# Substitutions in a nanobody directed at a Bacteroidota ubiquitin-like domain

A helical glutamate stood out in the site addressed on this target, a ubiquitin-like domain-containing protein from Bacteroidota. It lay beside an exposed β-strand, on an acidic surface broken by hydrophobic side chains. Nothing was tested at the bench, and all structures and changes in binding described here came from computation.

Target sequence: MADYNETSVINVIIRLMPGGDELDVELPLYSTGKEIIEELLNSDLVPRNDPQGNPYTYKLVSKDSGMEIVPEKSLHSLGVKAGNTLLMMPELVAGA

Starting nanobody (VHH): QVQLVESGGGLVQAGGSLRLSCAASGITVSDYNNGWYRQAPGKERELVAGILLSGEIKYYADSVKGRFTISRDNAKNTVYLQMNSLKPEDTAVYYCAAREAGEGGKTYWGQGTQVTVSS

Predicted complex (target, then binder):
Amino acid sequence: MADYNETSVINVIIRLMPGGDELDVELPLYSTGKEIIEELLNSDLVPRNDPQGNPYTYKLVSKDSGMEIVPEKSLHSLGVKAGNTLLMMPELVAGA
Amino acid sequence: QVQLVESGGGLVQAGGSLRLSCAASGITVSDYNNGWYRQAPGKERELVAGILLSGEIKYYADSVKGRFTISRDNAKNTVYLQMNSLKPEDTAVYYCAAREAGEGGKTYWGQGTQVTVSS
């Protein structure tokens, strides 16, 4: 099924918070939020730990819809479109 | 001993194309985040393109978006940069990099290949 593999990618902008740097990213349309976050962490594109050594937890939020890209769902199932901006955001760890 | 060797650079007219290769030895490229960087005289080295461990997620500098494509051939242990619609502003020494994934991971660099785009 070579043809749908050629149409299975999507280009989005990922804004790295809190710094605001933006990356133009090509990724599989059916990538899940979990897969995307793990790949970005493994690339060292965002800090793994805060200045005190505590690990960050990240989430992706669509700037265009305001909704979280939930870890278990794909960009396709959540209606993300090419050119949309996804915010890669650190979130507070409870009990820190 | 880890070695990254870039090739494919040269002189090309504006609007032309080049394909850069980065042949690796001493590492397996698919175990690394791979990237291309460039440095023009008097400027800082800047990111051009990256490809993550899976080979499925790629990212590009805004200045090359839509013109350059990064790819990887794991069987040949080689990373490529296809450069289309070249502009004089793309003139630089191009370096490939392999970054070990994880905290504190090491980055290996090639020696660079010159790309010169004439108008």
């Amino acid at each position: 099924m070579a043809d749908y593999n050629e149409t299975s990618v999507i280009n989005v902008i990922i804004r790295l918070m809190p710094g605001g740097d933006e990356l133009d990213v090509e990724l599989p349309l059916y990538s899940t939020g979990k897969e995307i976050i793990e790949e970005l962490l493994n690339s060292d594109l965002v800090p793994r730990n805060d200045p005190q050594g505590n690990p960050y937890t990240y989430k992706l939020v669509s700037k265009d819809s305001g909704m979280e890209i939930v870890p278990e769902k794909s960009l396709h199932s959540l209606g993300v479109k090419a050119g949309n901006t996804l915010l890669m955001m650190p979130e507070l760890v409870a009990g820190a | 001993q880890v070695q990254l060797v870039e090739s494919g650079g040269g002189l090309v007219q504006a609007g032309g194309s080049l394909r850069l290769s980065c042949a690796a030895s001493g590492i397996t490229v698919s175990d690394y985040n791979n990237g291309w960087y460039r440095q023009a005289p008097g400027k800082e080295r800047e990111l051009v393109a990256g490809i993550l461990l899976s080979g499925e997620i790629k990212y590009y500098a805004d200045s090359v978006k839509g013109r350059f494509t990064i790819s990887r051939d794991n069987a040949k242990n080689t990373v490529y940069l296809q450069m289309n619609s070249l502009k004089p502003e793309d003139t630089a020494v191009y370096y490939c990099a392999a970054r070990e994934a994880g905290e504190g991971g090491k980055t290996y660099w090639g020696q660079g290949t010159q790309v010169t785009v004439s108008s």

Residues were numbered sequentially along each chain, without an antibody numbering scheme. In the starting model, that glutamate, target Glu39, formed a hydrogen bond with nanobody Ser54 and touched Leu52 and Ile57, all in CDR2. Nanobody Lys58 and Tyr60 made backbone hydrogen bonds with target strand residues Glu26 and Asp24, respectively, and framework Lys65 formed a salt bridge with Asp24. Each mutant was built from, and compared with, the best design at that point, termed the working design.

## E56D

Glu56, in CDR2, only grazed target Glu26 and Pro28. Shortening it to aspartate was predicted to be harmless but no improvement, and the working design was kept. Asp56 rested against Pro28, while nanobody Arg99 gained a hydrogen bond to the backbone of target Ser43 and Ala101 met target Asn42. The retained negative charge may explain why so little changed overall.

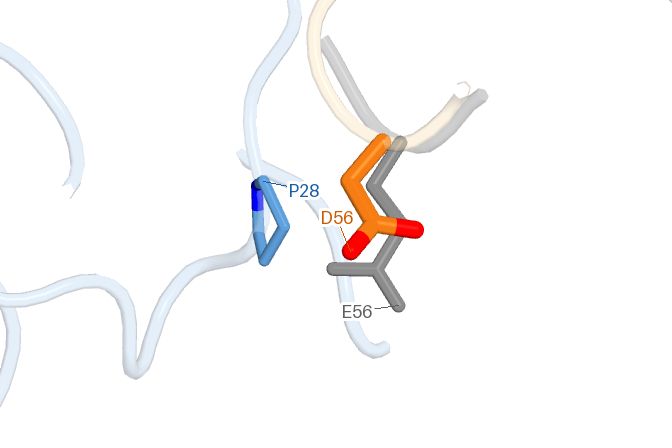
Close-up of E56D and target Pro28, with the old side chain in gray, the new one in orange and the target in blue. Dashes in these pictures mark polar contacts in a single prediction; only those that persist from model to model count as bonds in the text.

## E56R

The same glutamate, with its marginal contacts to target Glu26 and Pro28, was next replaced by arginine. This substitution was expected to enhance affinity, and the mutant became the working design. Arg56 lay against Pro28. Reversing the charge probably exchanged repulsion for attraction near the target's acidic residues.

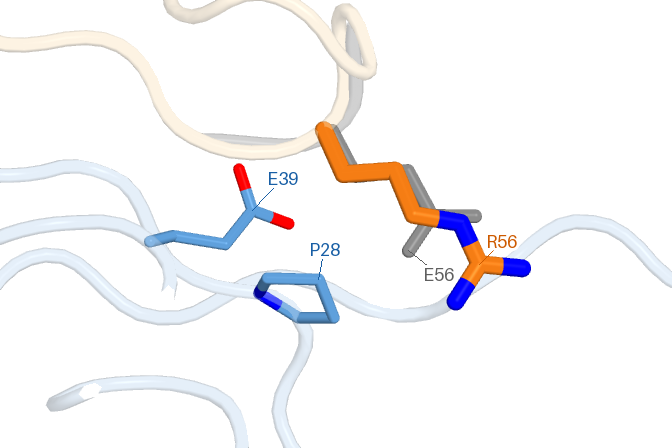
Close-up of E56R with target Pro28 and Glu39.

## E103Y

Tyrosine replaced Glu103, a CDR3 residue that brushed target Asn49. The mutant was expected to be a weaker binder and was set aside. Tyr103 made only a glancing contact with target Arg48, so the ring apparently found no surface to cover in return for the lost charge.

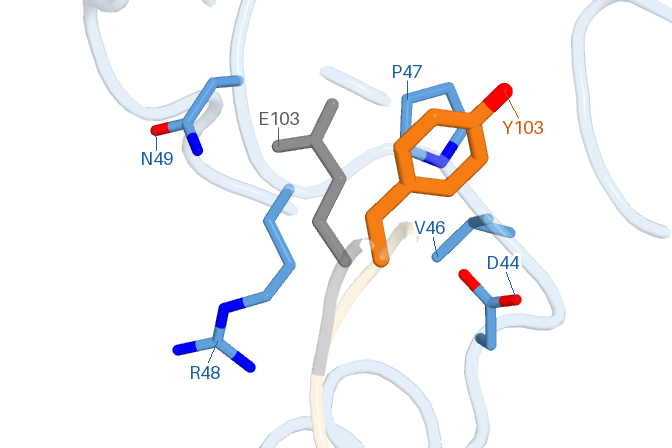
Close-up of E103Y with target Asp44, Val46, Pro47, Arg48 and Asn49.

## G104Y

Gly104, also in CDR3, had no lasting contact with the target. Tyrosine here was predicted to destabilize the complex and was not retained. It did not engage the target either, leaving the contacts uninformative, although the loop may have relied on glycine's backbone freedom.

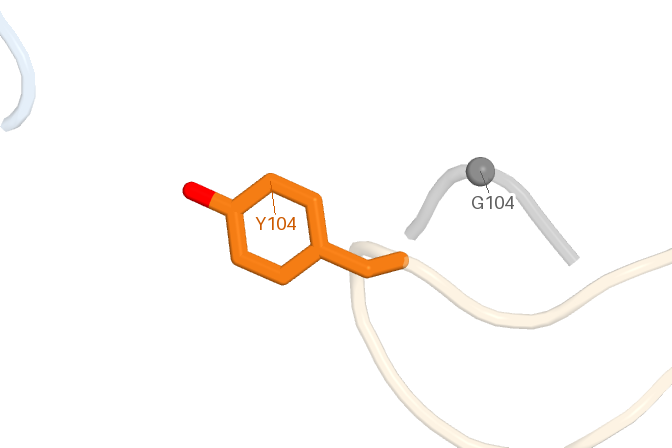
Close-up of G104Y, with no target residue near enough to be drawn.

## Y59F

Tyr59, at the end of CDR2, covered target Leu23, Val25 and Leu45. Removing its hydroxyl with phenylalanine was predicted to weaken binding, so tyrosine stayed. Phe59 touched the same hydrophobic patch. The contacts did not explain the loss, but the hydroxyl may have suited the patch's polar rim.

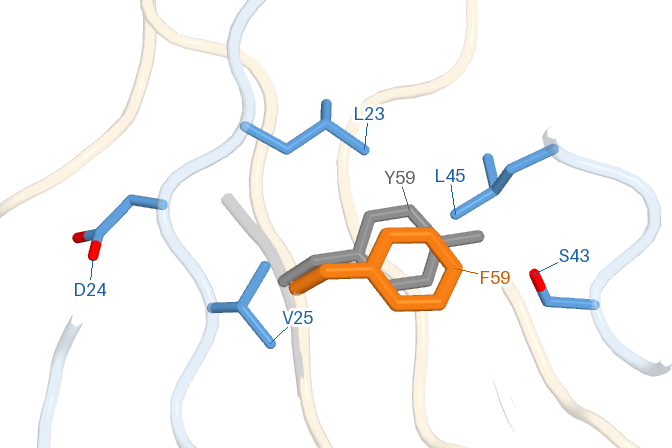
Close-up of Y59F with target Leu23, Asp24, Val25, Ser43 and Leu45.

## I57L

Ile57 of CDR2 sat between the target's strand and helix, against Leu27 and Glu39. Its isomer leucine was expected to reduce affinity sharply and was rejected. The mutant could not be placed reliably on the target. Moving the branch point may have spoiled a close fit, and β-branched isoleucine also generally favors the extended backbone needed for strand pairing.

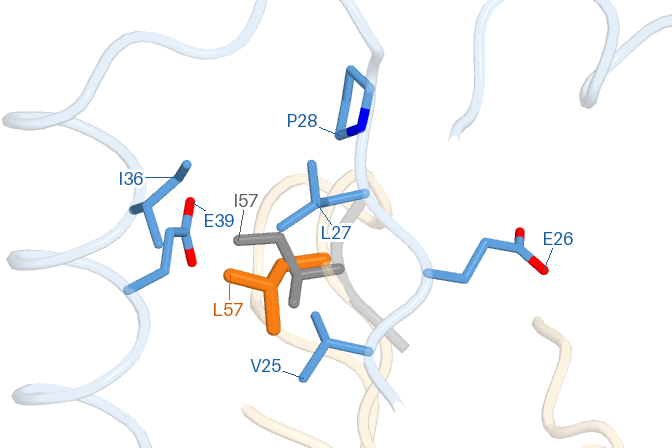
Close-up of I57L with target Val25, Glu26, Leu27, Pro28, Ile36 and Glu39.

## G102R

Arginine was introduced at Gly102, a CDR3 residue in faint contact with target Asn42. The substitution was predicted to be harmful and was dropped. Arg102 found no consistent partner, suggesting that positive charge was of little use unless it could reach one of the target's carboxylates.

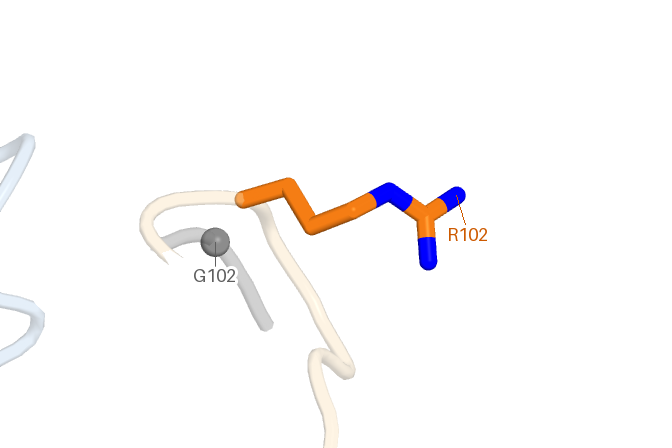
Close-up of G102R, with no target residue within drawing range.

## N33P

Asn33, in CDR1, formed a hydrogen bond to the backbone of target Asn42 near the end of the helix. With proline in its place, the nanobody was expected to be a weaker binder, and the working design stood. Pro33 touched target Ser43 but, having no donor group, could not supply the hydrogen bond, which was the likely cost.

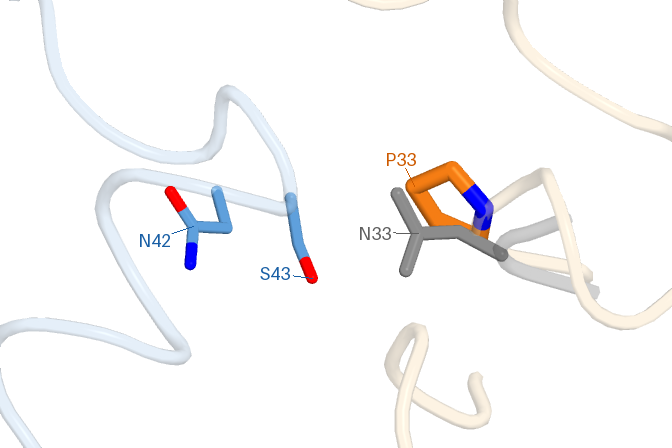
Close-up of N33P with target Asn42 and Ser43.

## N33Y

Tyrosine was then tried in place of Asn33 and its bond to the target Asn42 backbone. This mutant was predicted to destabilize the complex severely and was discarded. No dependable binding arrangement emerged. Tyrosine can donate a hydrogen bond, but its hydroxyl probably lay too far out, on a ring too bulky for the space.

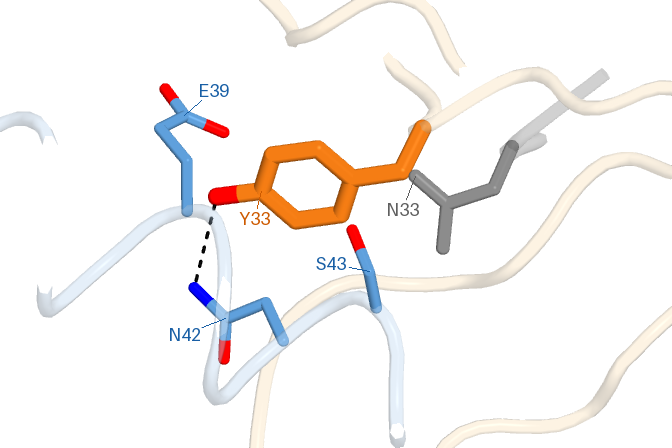
Close-up of N33Y with target Glu39, Asn42 and Ser43.

## L53A

Leu53 belonged to CDR2 but made no persistent contact with the target. Trimming it to alanine was predicted to strengthen binding, and this mutant became the working design, with Arg56 retained. Ala53 also stayed clear of the target, so direct contacts did not account for the gain. A smaller side chain may have let the loop settle more favorably.

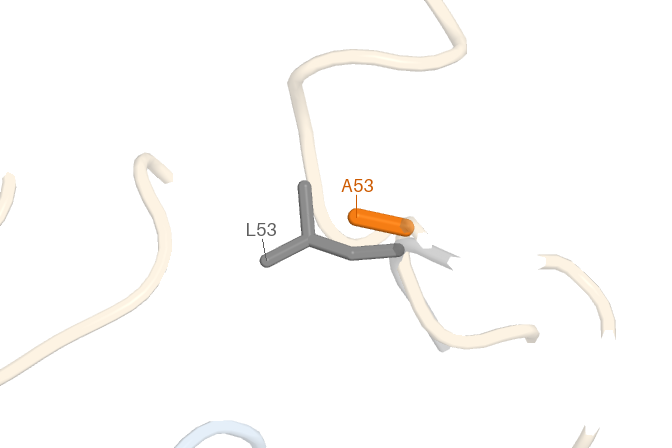
Close-up of L53A, with no target residue close enough to appear.

## K58Y

Lys58, in CDR2, lay against target Glu26 and shared a backbone hydrogen bond with it. A large drop in affinity was expected when it was changed to tyrosine, and lysine was kept. The modelled complex was too uncertain for contacts to be assigned. Tyrosine could in principle make the same backbone bond, which pointed to the importance of a flexible, positive side chain beside the acidic strand.

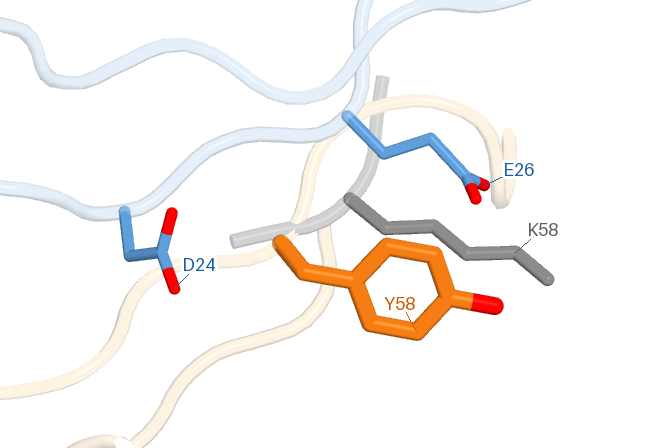
Close-up of K58Y with target Asp24 and Glu26.

## Y59V

Valine replaced Tyr59, which in this working design contacted target Val25 and Leu45. The substitution was expected to reduce affinity and was not adopted. Val59 kept both contacts, and nanobody Gly102 gained a backbone hydrogen bond with target Asn42. Taken with Y59F, this suggested that hydrophobic contact alone was insufficient and that the full phenolic side chain mattered.

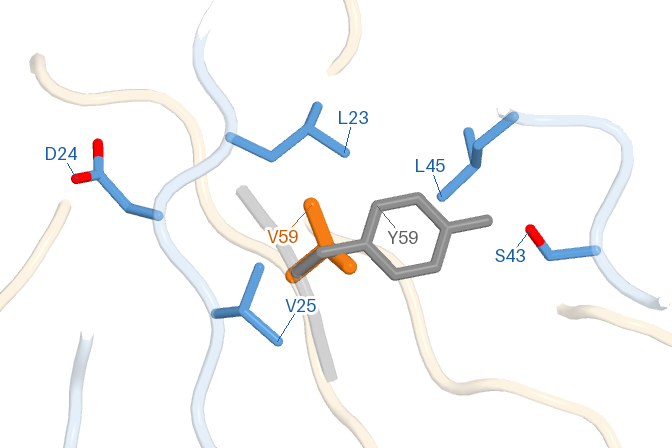
Close-up of Y59V with target Leu23, Asp24, Val25, Ser43 and Leu45.

## R56Y

Arg56 by now touched target Pro28, formed a hydrogen bond with Ser31 and made salt bridges with Glu35 and Glu39. Exchanging it for tyrosine was predicted to be very harmful, so arginine remained. Tyr56 lay against all of these target residues and formed a hydrogen bond with Glu35, but the salt bridges were gone. With the aspartate and arginine results, this implied that positive charge mattered more here than surface coverage.

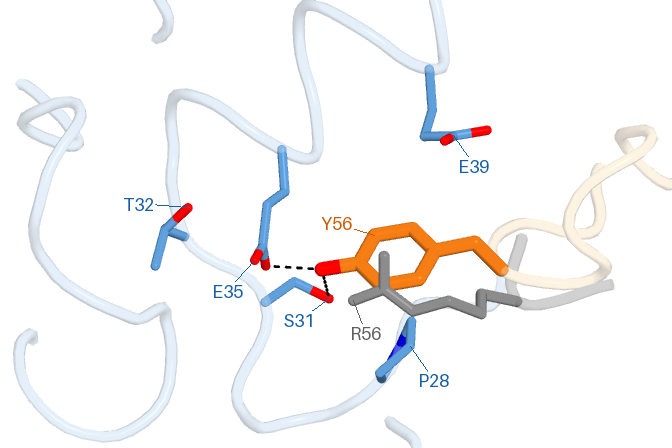
Close-up of R56Y with target Pro28, Ser31, Thr32, Glu35 and Glu39.

## N33L

Asn33, still bonded to the backbone of target Asn42, was changed to the similarly sized but nonpolar leucine. The mutant was expected to be a much weaker binder and was not carried forward. Leu33 touched target Ser43 without making the hydrogen bond. Like proline and tyrosine, it presumably could not stand in for a compact, well-placed amide.

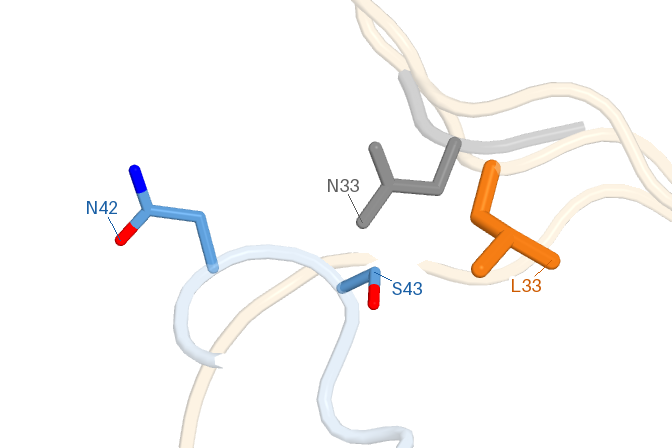
Close-up of N33L with target Asn42 and Ser43.

## G102S

Serine was placed at Gly102, which still only skimmed target Asn42. Predicted affinity was essentially unchanged, and so was the working design. Ser102 made no regular contact with the target, so a small polar group seemed to be tolerated without contributing.

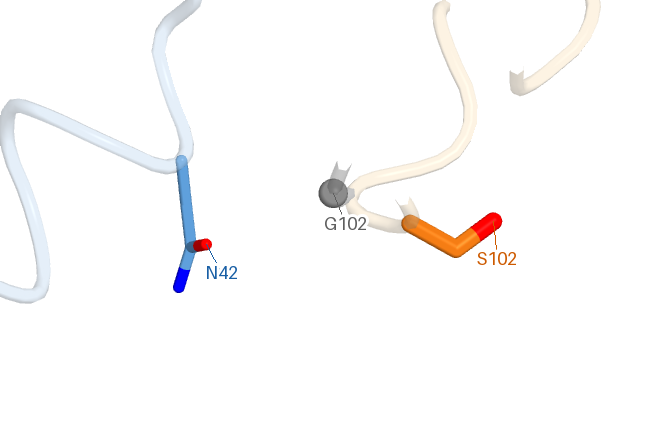
Close-up of G102S with target Asn42.

## G102Q

The longer glutamine was also substituted for Gly102 at the fringe of target Asn42. It was predicted to neither strengthen nor weaken binding, and glycine was retained. Gln102 likewise did not engage the target. Since both neutral residues were tolerated, arginine's predicted penalty may have come from its charge or greater length.

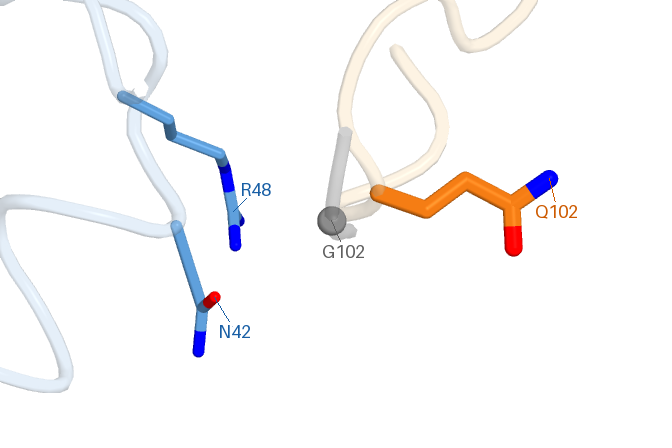
Close-up of G102Q with target Asn42 and Arg48.

## L52P

Leu52, in CDR2, leaned against the target helix at Glu39 and Ser43. Proline at this position was expected to enhance affinity greatly, and the mutant became the working design. Pro52 kept the Ser43 contact and gave up Glu39, while nanobody Ile57 additionally reached target Val25 and Tyr59 reached Ser43. The compact, rigid ring may have fixed the loop's shape and allowed it to seat more closely.

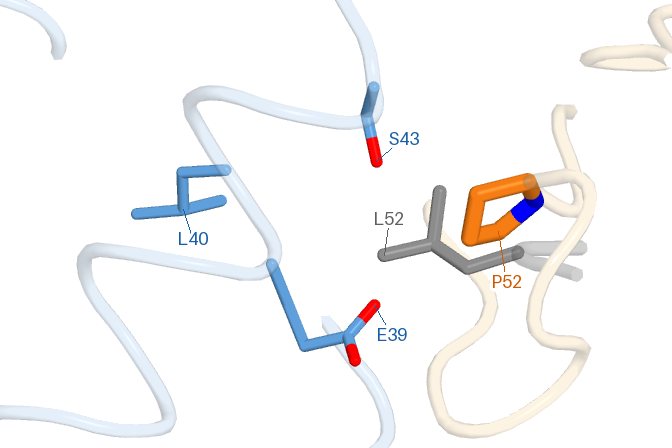
Close-up of L52P with target Glu39, Leu40 and Ser43.

## The final design

The best design carried L52P, L53A and E56R, all in CDR2. It was expected to be a far stronger binder than the starting nanobody, and its interface was modelled with confidence.

Final nanobody: QVQLVESGGGLVQAGGSLRLSCAASGITVSDYNNGWYRQAPGKERELVAGIPASGRIKYYADSVKGRFTISRDNAKNTVYLQMNSLKPEDTAVYYCAAREAGEGGKTYWGQGTQVTVSS

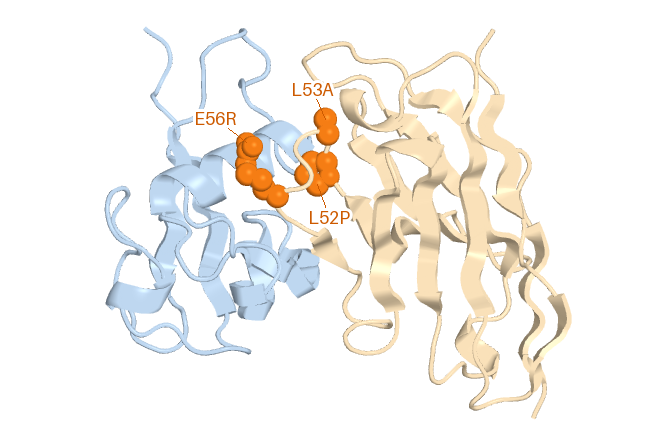
The whole final complex, with the target in pale blue, the nanobody in pale orange and the side chains that differ from the start as orange spheres.

## What the target wanted from a binder

The predictions favored a binder that paired with the target's exposed strand, through the backbones of nanobody Lys58 and Tyr60, and met its acidic residues with well-placed positive charge. In the final model, Lys58 lay beside target Glu26, Arg56 formed a salt bridge with Glu39, and Arg99 formed one with Asp44. Nanobody Ser54 added a hydrogen bond to Glu39, although positions 54, 60 and 99 were never varied.

The hydrophobic contacts appeared to require particular shapes: β-branched Ile57 against target Val25 and Leu27, and Tyr59, hydroxyl included, over Leu23, Val25 and Leu45. The end of the helix favored the small amide of nanobody Asn33, bonded to the target Asn42 backbone and to Asp44. Compact residues, proline and alanine, were preferred at nanobody positions 52 and 53.

The predictions argued against trading the nanobody's charges at 56 or 58 for an aromatic ring, placing nonpolar or bulky residues at 33, and assuming that conservative changes at 57 or 59 were safe. At CDR3 positions 102 to 104, which lay largely outside the interface, neutral polar residues at 102 offered no predicted gain, and the arginine and tyrosines tried were predicted to weaken binding.